# Fitting a helical minibinder to a cupin domain

The target is a cupin domain-containing protein from Luteitalea sp.: MTIIEPYRQFADARGRMLGVINQGQWEEINFVETAAGQVRGGHFHRETRELFLIISGDIRVRIARDGVESQHDFGPGSVFVIEPGEAHWFESLTPCTWINVLSKRIDQASPDIVPVSAAPAA

The starting design is a 76-residue minibinder: SLSSEAERRAAVERLFREFPEMRRVYERLGEGGDRAEKLRAILEFFKRFFEEYAGSEFIEAAKALFQEMLNQFDLV

The two are predicted to dock like this:
């Protein structure tokens, strides 16, 4: 997983602007709302990168790859990328809103999705 | 003109008559059980179907049904 710093940040009396991403190739964008306590994910992609922008709420992200696990907590304004081969779970600690973008759209006949069985150990 | 909804329903009913296993895979969406197992079953069945019946009259309806079934999963 790669944490992304905004390429630009500006603020004045009107509010603020965050430059989220200005590089790469992106084919799909999703707007997602998730209720508190809910979990999304449970798979990895073989070739697809996913960029996430957290708009509101607190989210816990767990990543697993090659027997190595990590956990990260993110809040509003956080930007990160899920890399190919990283199994991922997103737990909404509060109600959450985010945007995610994919480097390749999900192929209708052969989606770039590999399901993983539930939950690594506590 | 005919409703596109009515045409889609008729196409799905034909798929289920010709391919009873497809109906069983579809019905698993409404059953309890593990998300990964359900999703694997769907992906494996339709992968085989698209390979075996490539170019058949069933392909467009099967692709539409597959997408409808995948829409039950967030796939993020």
């Amino acid at each position: 997983m790669t944490i992304i710093e905004p390429y630009r940040q500006f603020a004045d009396a009107r509010g603020r602007m965050l430059g989220v991403i200005n590089q790469g190739q992106w084919e799909e964008i999703n707007f997602v709302e998730t209720a508190a306590g809910q979990v999304r994910g449970g798979h990895f992609h073989r070739e697809t990168r996913e960029l996430f922008l957290i708009i509101s709420g607190d989210i816990r992200v767990r990543i697993a790859r090659d027997g190595v696990e990590s956990q990260h907590d993110f809040g509003p304004g956080s930007v990160f990328v899920i890399e190919p081969g990283e199994a991922h779970w997103f737990e909404s600690l509060t109600p959450c809103t985010w945007i995610n973008v994919l480097s390749k759209r999900i192929d209708q006949a052969s989606p770039d999705i590999v399901p993983v069985s539930a939950a690594p150990a506590a | 003109s005919l409703s596109s909804e009515a045409e889609r329903r008729a196409a799905v009913e034909r798929l289920f008559r010709e391919f009873p296993e497809m109906r069983r895979v579809y019905e698993r969406l409404g059953e309890g059980g593990d998300r990964a197992e359900k999703l694997r079953a769907i992906l494996e069945f339709f992968k085989r179907f698209f390979e075996e019946y490539a170019g058949s009259e069933f392909i467009e309806a099967a692709k539409a049904l597959f997408q409808e079934m995948l829409n039950q999963f967030d796939l993020v």

The site combines target strand residues, including V32, R40 and N100, with loop residues around G41 and H43 and from I106 to S117. The binder meets them with helix 3, helix 4 and its C-terminal tail. All structures here are modelled, and each effect on binding comes from a calculation rather than an experiment. Each round is compared with the working design, the best one so far.

## The tail and the target's strands

Round 1 makes D74→Y and V76→S. Binder D74 forms a salt bridge with target R40, while V76 touches target F90 and hydrogen-bonds through its backbone to target H43 and H88. Should the binder carry both substitutions, its predicted affinity will fall. No reliable pose emerges, but losing a charge pair and a nonpolar contact is a plausible cause.

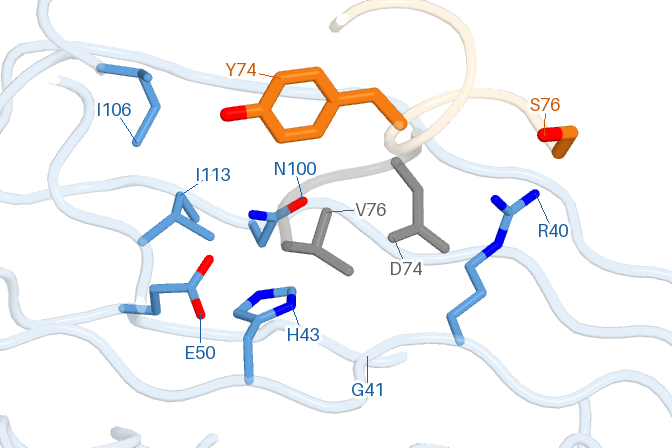
V76→S and D74→Y, overlaid on the earlier pose near target R40, H43 and N100, with old side chains gray, new ones orange and target residues blue. Dashes in these pictures mark polar contacts in a single prediction; the discussion ignores those that don't recur across predictions.

Round 2 makes F50→L, F66→H and V76→W. Both phenylalanines rest on target A109, F66 also meets target P111, and V76 lies against target F90. Here the substitutions raise predicted binding, and all enter the working design. L50 keeps its contact, and H66 hydrogen-bonds to the backbone of target Q108. W76 retains its backbone bonds and reaches target V32, R40, F52, F90, W98, N100 and L102. Binder D74 gains hydrogen bonds to target G41 and H43, and L70 meets target Q108. The large indole probably fills a mostly nonpolar pocket better than valine, though its share of the gain is not isolated.

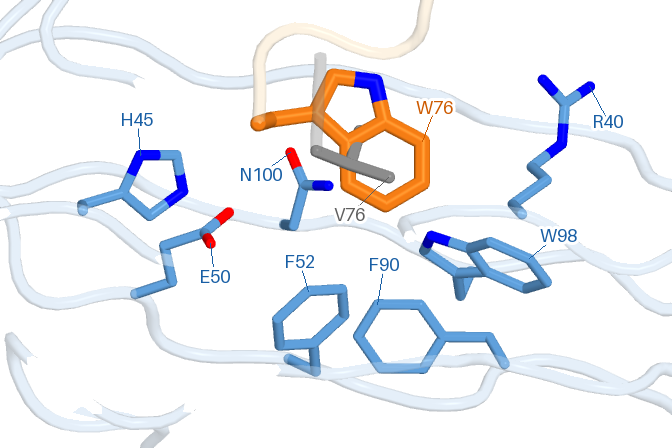
V76→W among target R40, F52, F90, W98 and N100.

## Helix 3 and the target's C-terminal loop

Round 3 makes A36→F, L39→F and H66→L. A36 sits against target V116 and S117, L39 touches target P115, and H66 bonds to target Q108. Under these changes, predicted affinity goes down sharply. The pose is uncertain; the rings may crowd the loop, and leucine cannot make histidine's side-chain hydrogen bond.

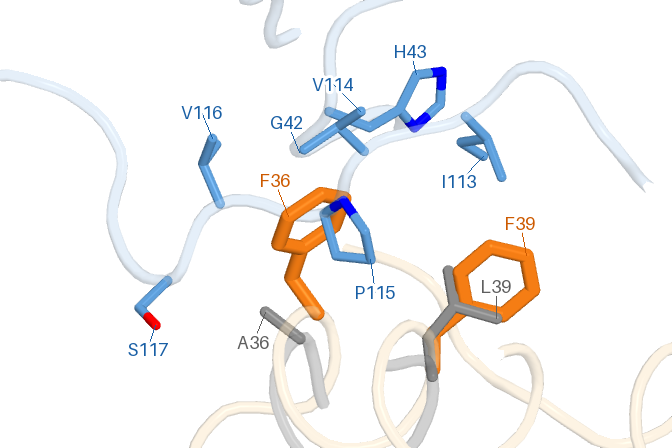
A36→F and L39→F, overlaid on the earlier pose beside target P115, V116 and S117.

Round 4 pairs A36→M, facing target V116 and S117, with L75→M, where leucine touches target I106 and I113. Should the binder carry both methionines, its expected affinity will fall steeply. The binder cannot be placed with confidence, and long, flexible side chains may fit one or both sites poorly.

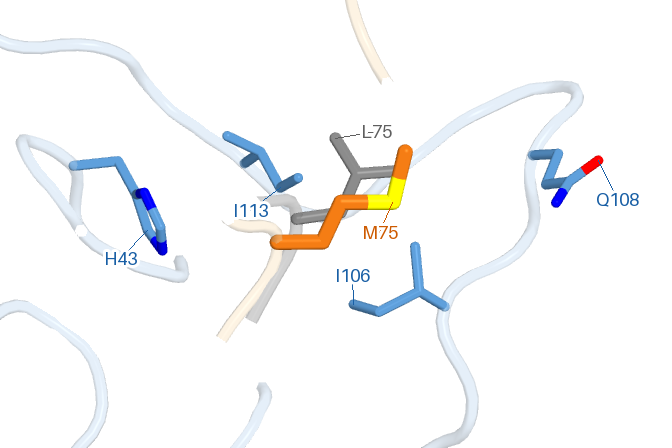
L75→M near target H43, I106 and I113.

Round 5 makes R40→V, L43→W and Q67→L. Binder R40 hydrogen-bonds to the backbone of target P115, L43 covers target P111, I113 and P115, and Q67 hydrogen-bonds to target Q108. Here the trio greatly lowers modelled binding. With no dependable pose, lost hydrogen bonds and an oversized tryptophan are only candidate explanations.

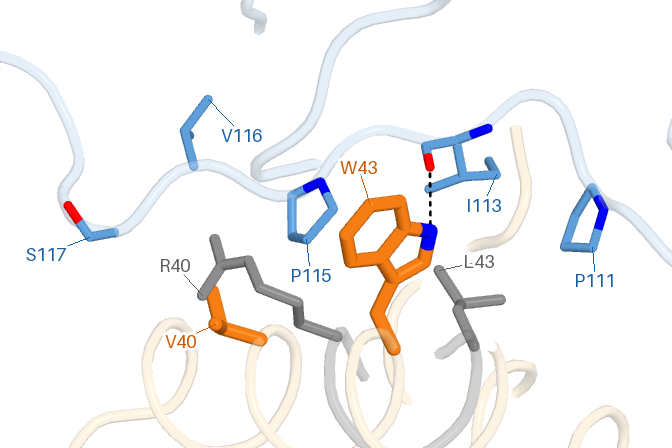
L43→W and R40→V beside target P111, I113 and P115.

Round 6 makes E37→S, L39→W and L75→Q. E37 grazes target S117, L39 rests on target P115, and L75 contacts target I106 and I113. Under this set, computed affinity goes far down and the pose is unresolved. Polar glutamine probably suits the isoleucines poorly, and tryptophan may be too bulky.

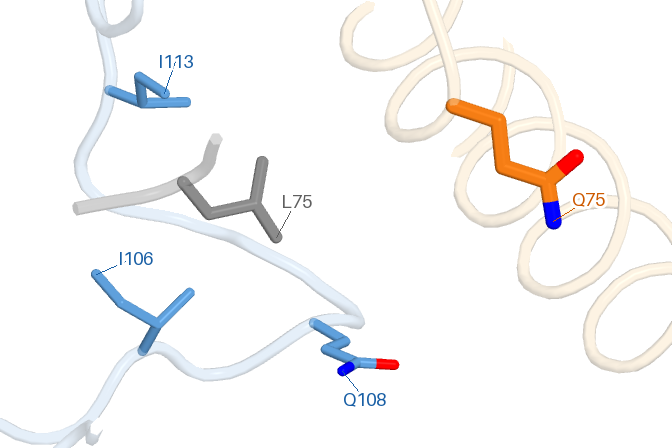
L75→Q, overlaid on the earlier pose near target I106, Q108 and I113.

## The tail and the helices beside it

Round 7 makes D34→S, H66→T and W76→H. D34 and H66 hydrogen-bond to target S117 and Q108 respectively, and W76 occupies the pocket. Should the binder carry these substitutions, its predicted affinity will drop sharply. No trustworthy pose results. Histidine offers less nonpolar surface than tryptophan, and the other replacements may be too short to reach their partners.

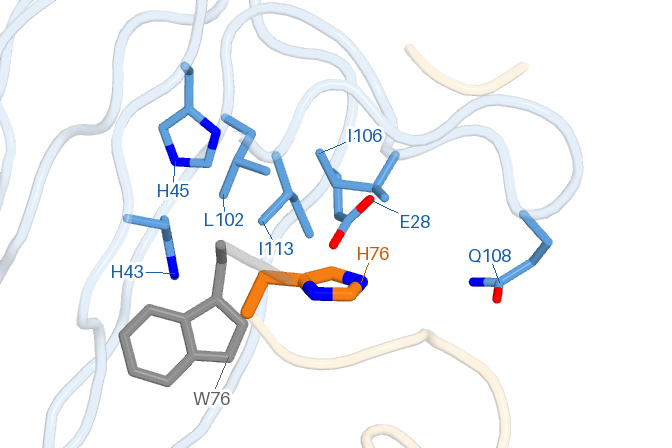
W76→H near target E28, H43, H45 and L102.

Round 8 makes A36→I, L70→F and D74→F. A36 touches target V116 and S117, L70 touches target Q108, and D74 links to target R40, G41 and H43. Here the changes lower predicted binding by a wide margin. The new contacts are uncertain, but phenylalanine cannot form the salt bridge, and added bulk may compound that loss.

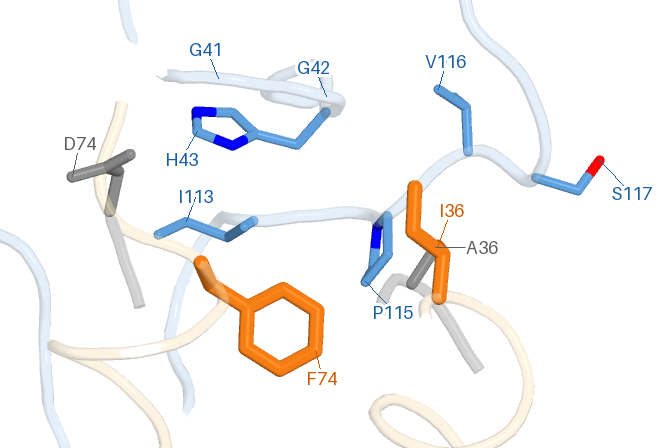
D74→F and A36→I near target G41, H43, V116 and S117.

Round 9 makes R40→W and D74→V, replacing the binder's hydrogen-bond donor to target P115 and its charge partner for target R40. Under this pair, expected affinity goes down steeply, with no settled pose. Nonpolar surface seems a poor trade for at least one of these polar interactions.

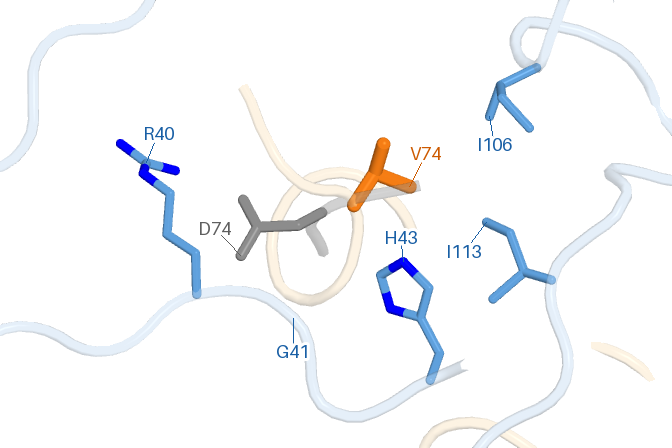
D74→V beside target R40, G41 and H43.

Round 10 makes A36→F, Q67→S and L70→Y. A36 adjoins target V116 and S117, while Q67 and L70 both contact target Q108. Should the binder carry all three, its modelled affinity will fall a long way. The pose is again doubtful. Every enlargement of A36 accompanies a large loss, suggesting limited room, although none is tested alone.

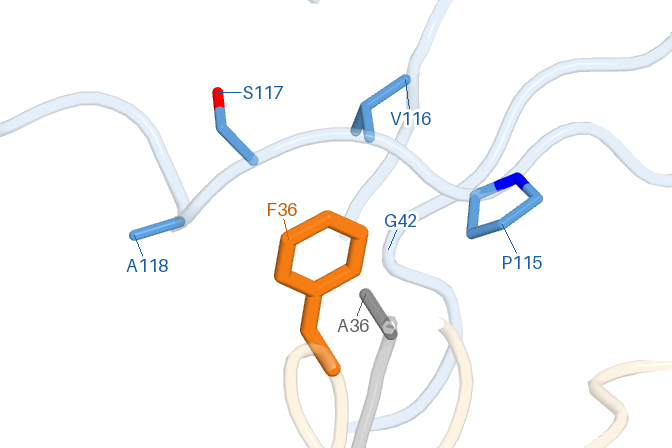
A36→F beside target P115, V116 and S117.

Round 11 makes L65→A, Q67→L and L75→I. L65 has no lasting target contact, Q67 hydrogen-bonds to target Q108, and L75 touches target I106 and I113. Here the substitutions raise computed binding and are carried forward. L67 lies against target Q108 without the hydrogen bond, and I75 additionally reaches target P111. Binder L39, R40 and H66 gain packing against target I113, P115 and P111 respectively. Better nonpolar fit may outweigh the losses, which include the bonds from D34 to target S117 and from W76 to target H43.

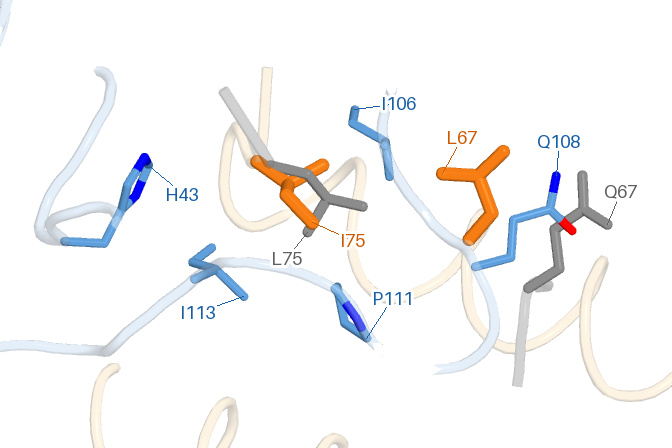
L75→I and Q67→L near target I106, Q108, P111 and I113.

## The surface from target I106 to P115

Round 12 makes R35→D, L39→V and L67→F. R35 brushes target G41, L39 spans target I113 and P115, and L67 meets target Q108. Under these substitutions, predicted affinity goes down sharply. F67 adds target I106 and A36 gains target P115 and V116, but D35 makes no stable contact, V39 loses target I113, and L70 leaves target P111. The new contacts apparently cannot replace the old.

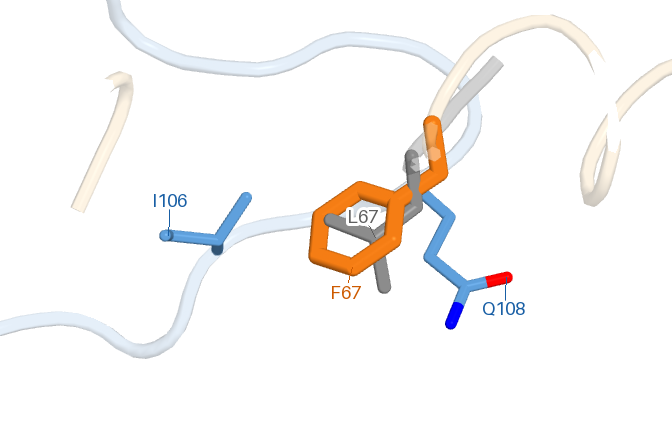
L67→F beside target I106 and Q108.

Round 13 makes R40→E, H66→F and I75→L. Binder R40 leans on target P115, H66 engages target Q108 and P111, and I75 touches target I106, P111 and I113. Should the binder carry this set, its expected affinity will fall steeply. No convincing pose appears; the charge reversal or either return to a starting residue could be responsible.

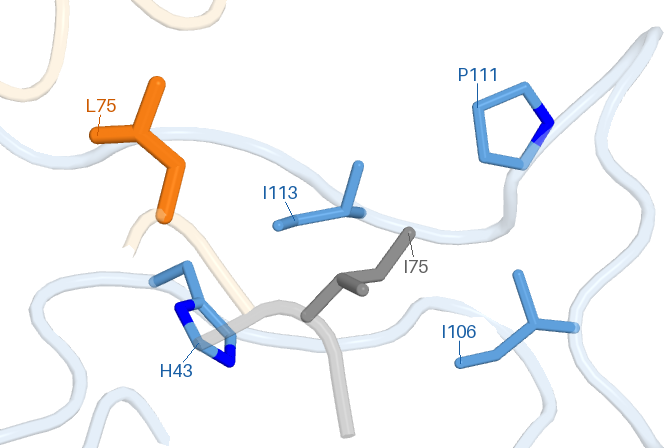
I75→L, overlaid on the earlier pose near target I106, P111 and I113.

Round 14 makes I42→V and L50→F. I42 has no persistent target contact, and L50 touches target A109. Here the pair raises predicted binding and joins the working design. V42 likewise makes no lasting contact and F50 still meets target A109, so the contacts do not explain the gain. It does suggest that leucine at 50 is dispensable.

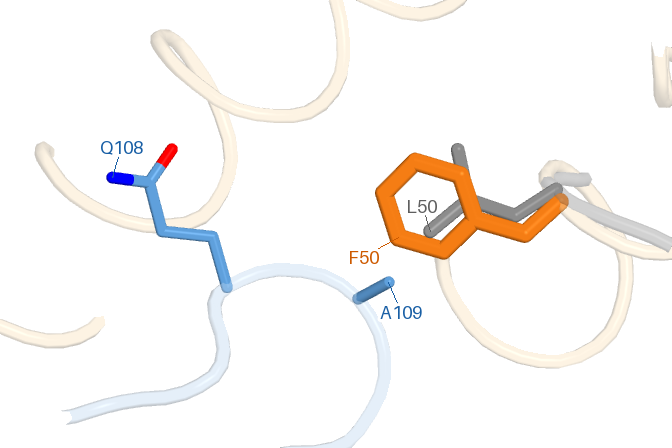
L50→F beside target Q108 and A109.

Round 15 makes L43→V, F50→Y and I75→S. L43 contacts target I113 and P115, F50 contacts target A109, and I75 covers target I106, P111 and I113. Under these changes, modelled affinity goes far down. The pose is unreliable, but shrinking positions 43 and 75 probably leaves the nonpolar patch poorly covered.

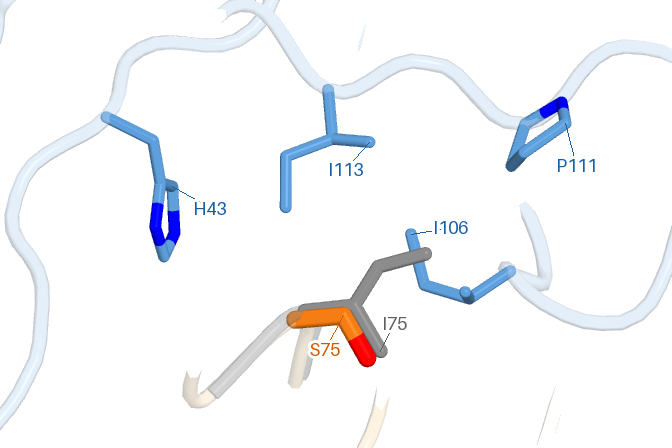
I75→S near target I106, P111 and I113.

Round 16 makes F73→L and I75→L. The backbone of F73 hydrogen-bonds to target H43, and I75 sits on that same patch. Should the binder carry both leucines, its predicted affinity will drop greatly. The tail rearranges: L73 loses steady contact, L75 moves to target R40 and G41, and W76 meets target I113. Binder L39 and L43 lose target I113, and D74 loses its salt bridge. Even conservative substitutions, it seems, can shift the whole tail.

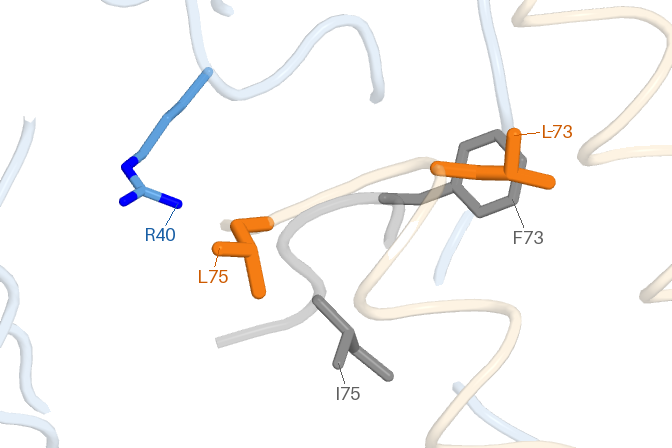
I75→L and F73→L near target R40, with the old binder overlaid on the new pose.

Round 17 makes L39→R, L70→E and I75→L. L39 touches target I113 and P115, L70 touches target P111, and I75 spans target I106, P111 and I113. Here the trio sharply lowers computed binding and leaves the pose undetermined. Burying charges against nonpolar residues is probably costly, and I75→L again features in a large loss.

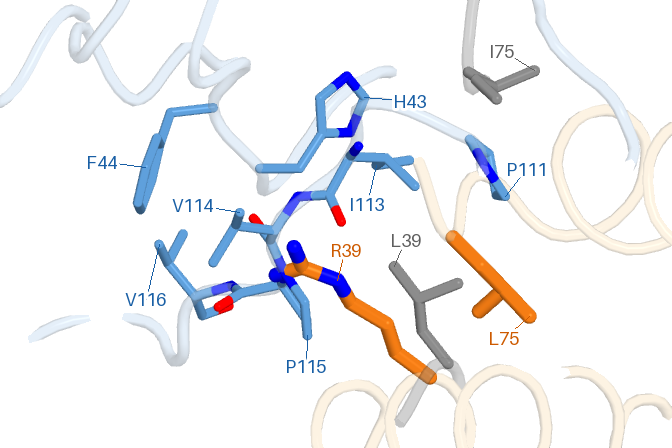
I75→L and L39→R, overlaid on the earlier pose near target P111, I113 and P115.

## The rim of the interface and beyond

Round 18 makes L2→F, K38→Q and F45→Y, all at positions without stable target contact. Under these substitutions, predicted affinity goes up, and the working design takes them on. The new residues make no lasting contact either, and binder R35 loses a hydrogen bond to the backbone of target G41. The contacts leave the gain unexplained; an effect on the binder's own fold is possible.

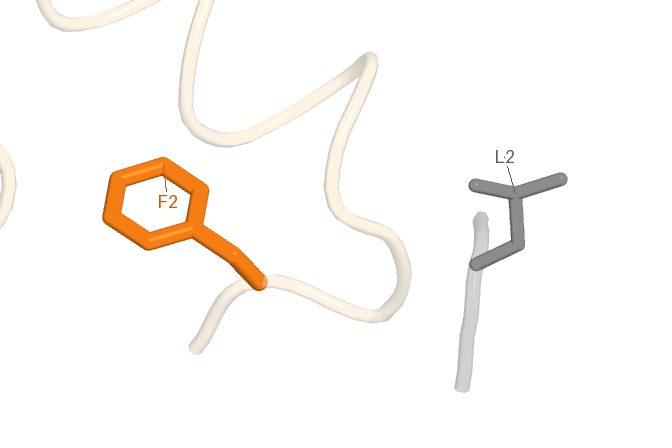
L2→F, with the old binder overlaid on the new pose and no target residue close enough to draw.

Round 19 makes A54→P and F73→Y. A54 lies in a loop without steady target contact, while F73 bonds through its backbone to target H43. Should the binder carry the pair, its expected affinity will fall. P54 gains no contact and Y73 only skims target G41 and H43, although L43 picks up target P115. The lost hydrogen bond or proline's rigidity may account for the decline.

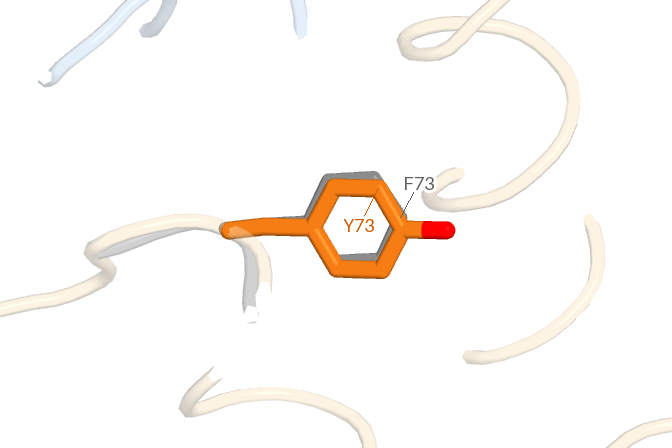
F73→Y, with no target residue close enough to draw.

## The whole interface

The best design comes from round 18, and its predicted binding is far better than the start's. It carries L2→F, K38→Q, I42→V, F45→Y, L65→A, F66→H, Q67→L, L75→I and V76→W, and its interface is modelled with confidence.

Its sequence is: SFSSEAERRAAVERLFREFPEMRRVYERLGEGGDRAEQLRAVLEYFKRFFEEYAGSEFIEAAKAAHLEMLNQFDIW

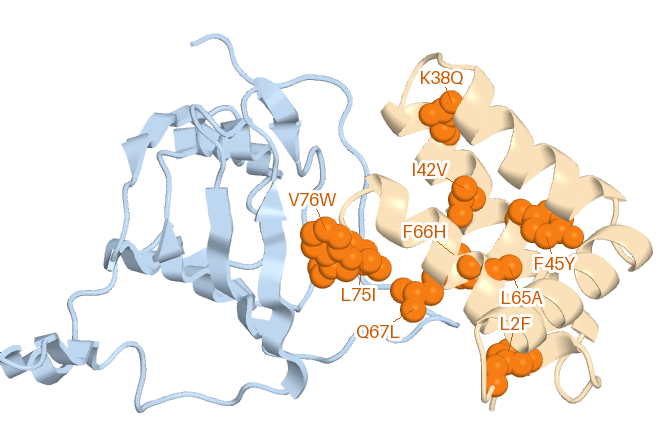
The final complex, with the target pale blue, the binder pale orange and side chains that differ from the start as orange spheres.

The predictions favor a C-terminal end that combines polar anchoring with nonpolar fit. Binder F73 bonds through its backbone to target H43, acidic D74 pairs with target R40, and branched I75 covers target I106 and I113. A large aromatic suits position 76, where tryptophan ends up against target V32, R40 and I106, its backbone bonded to target N100.

Along the helices, the predictions favor leucines at binder positions 39, 43 and 70 over target P111, I113 and P115, with binder R40 also against target P115. Histidine at 66 supplies a hydrogen bond to the backbone of target Q108, L67 and K63 rest against that residue, and F50 covers target A109.

They disfavor bulk at binder position 36, resizing or charging those leucines, removing the acid at 74, and replacing F73 or I75. Because every round changes several residues together, each of these preferences remains an inference.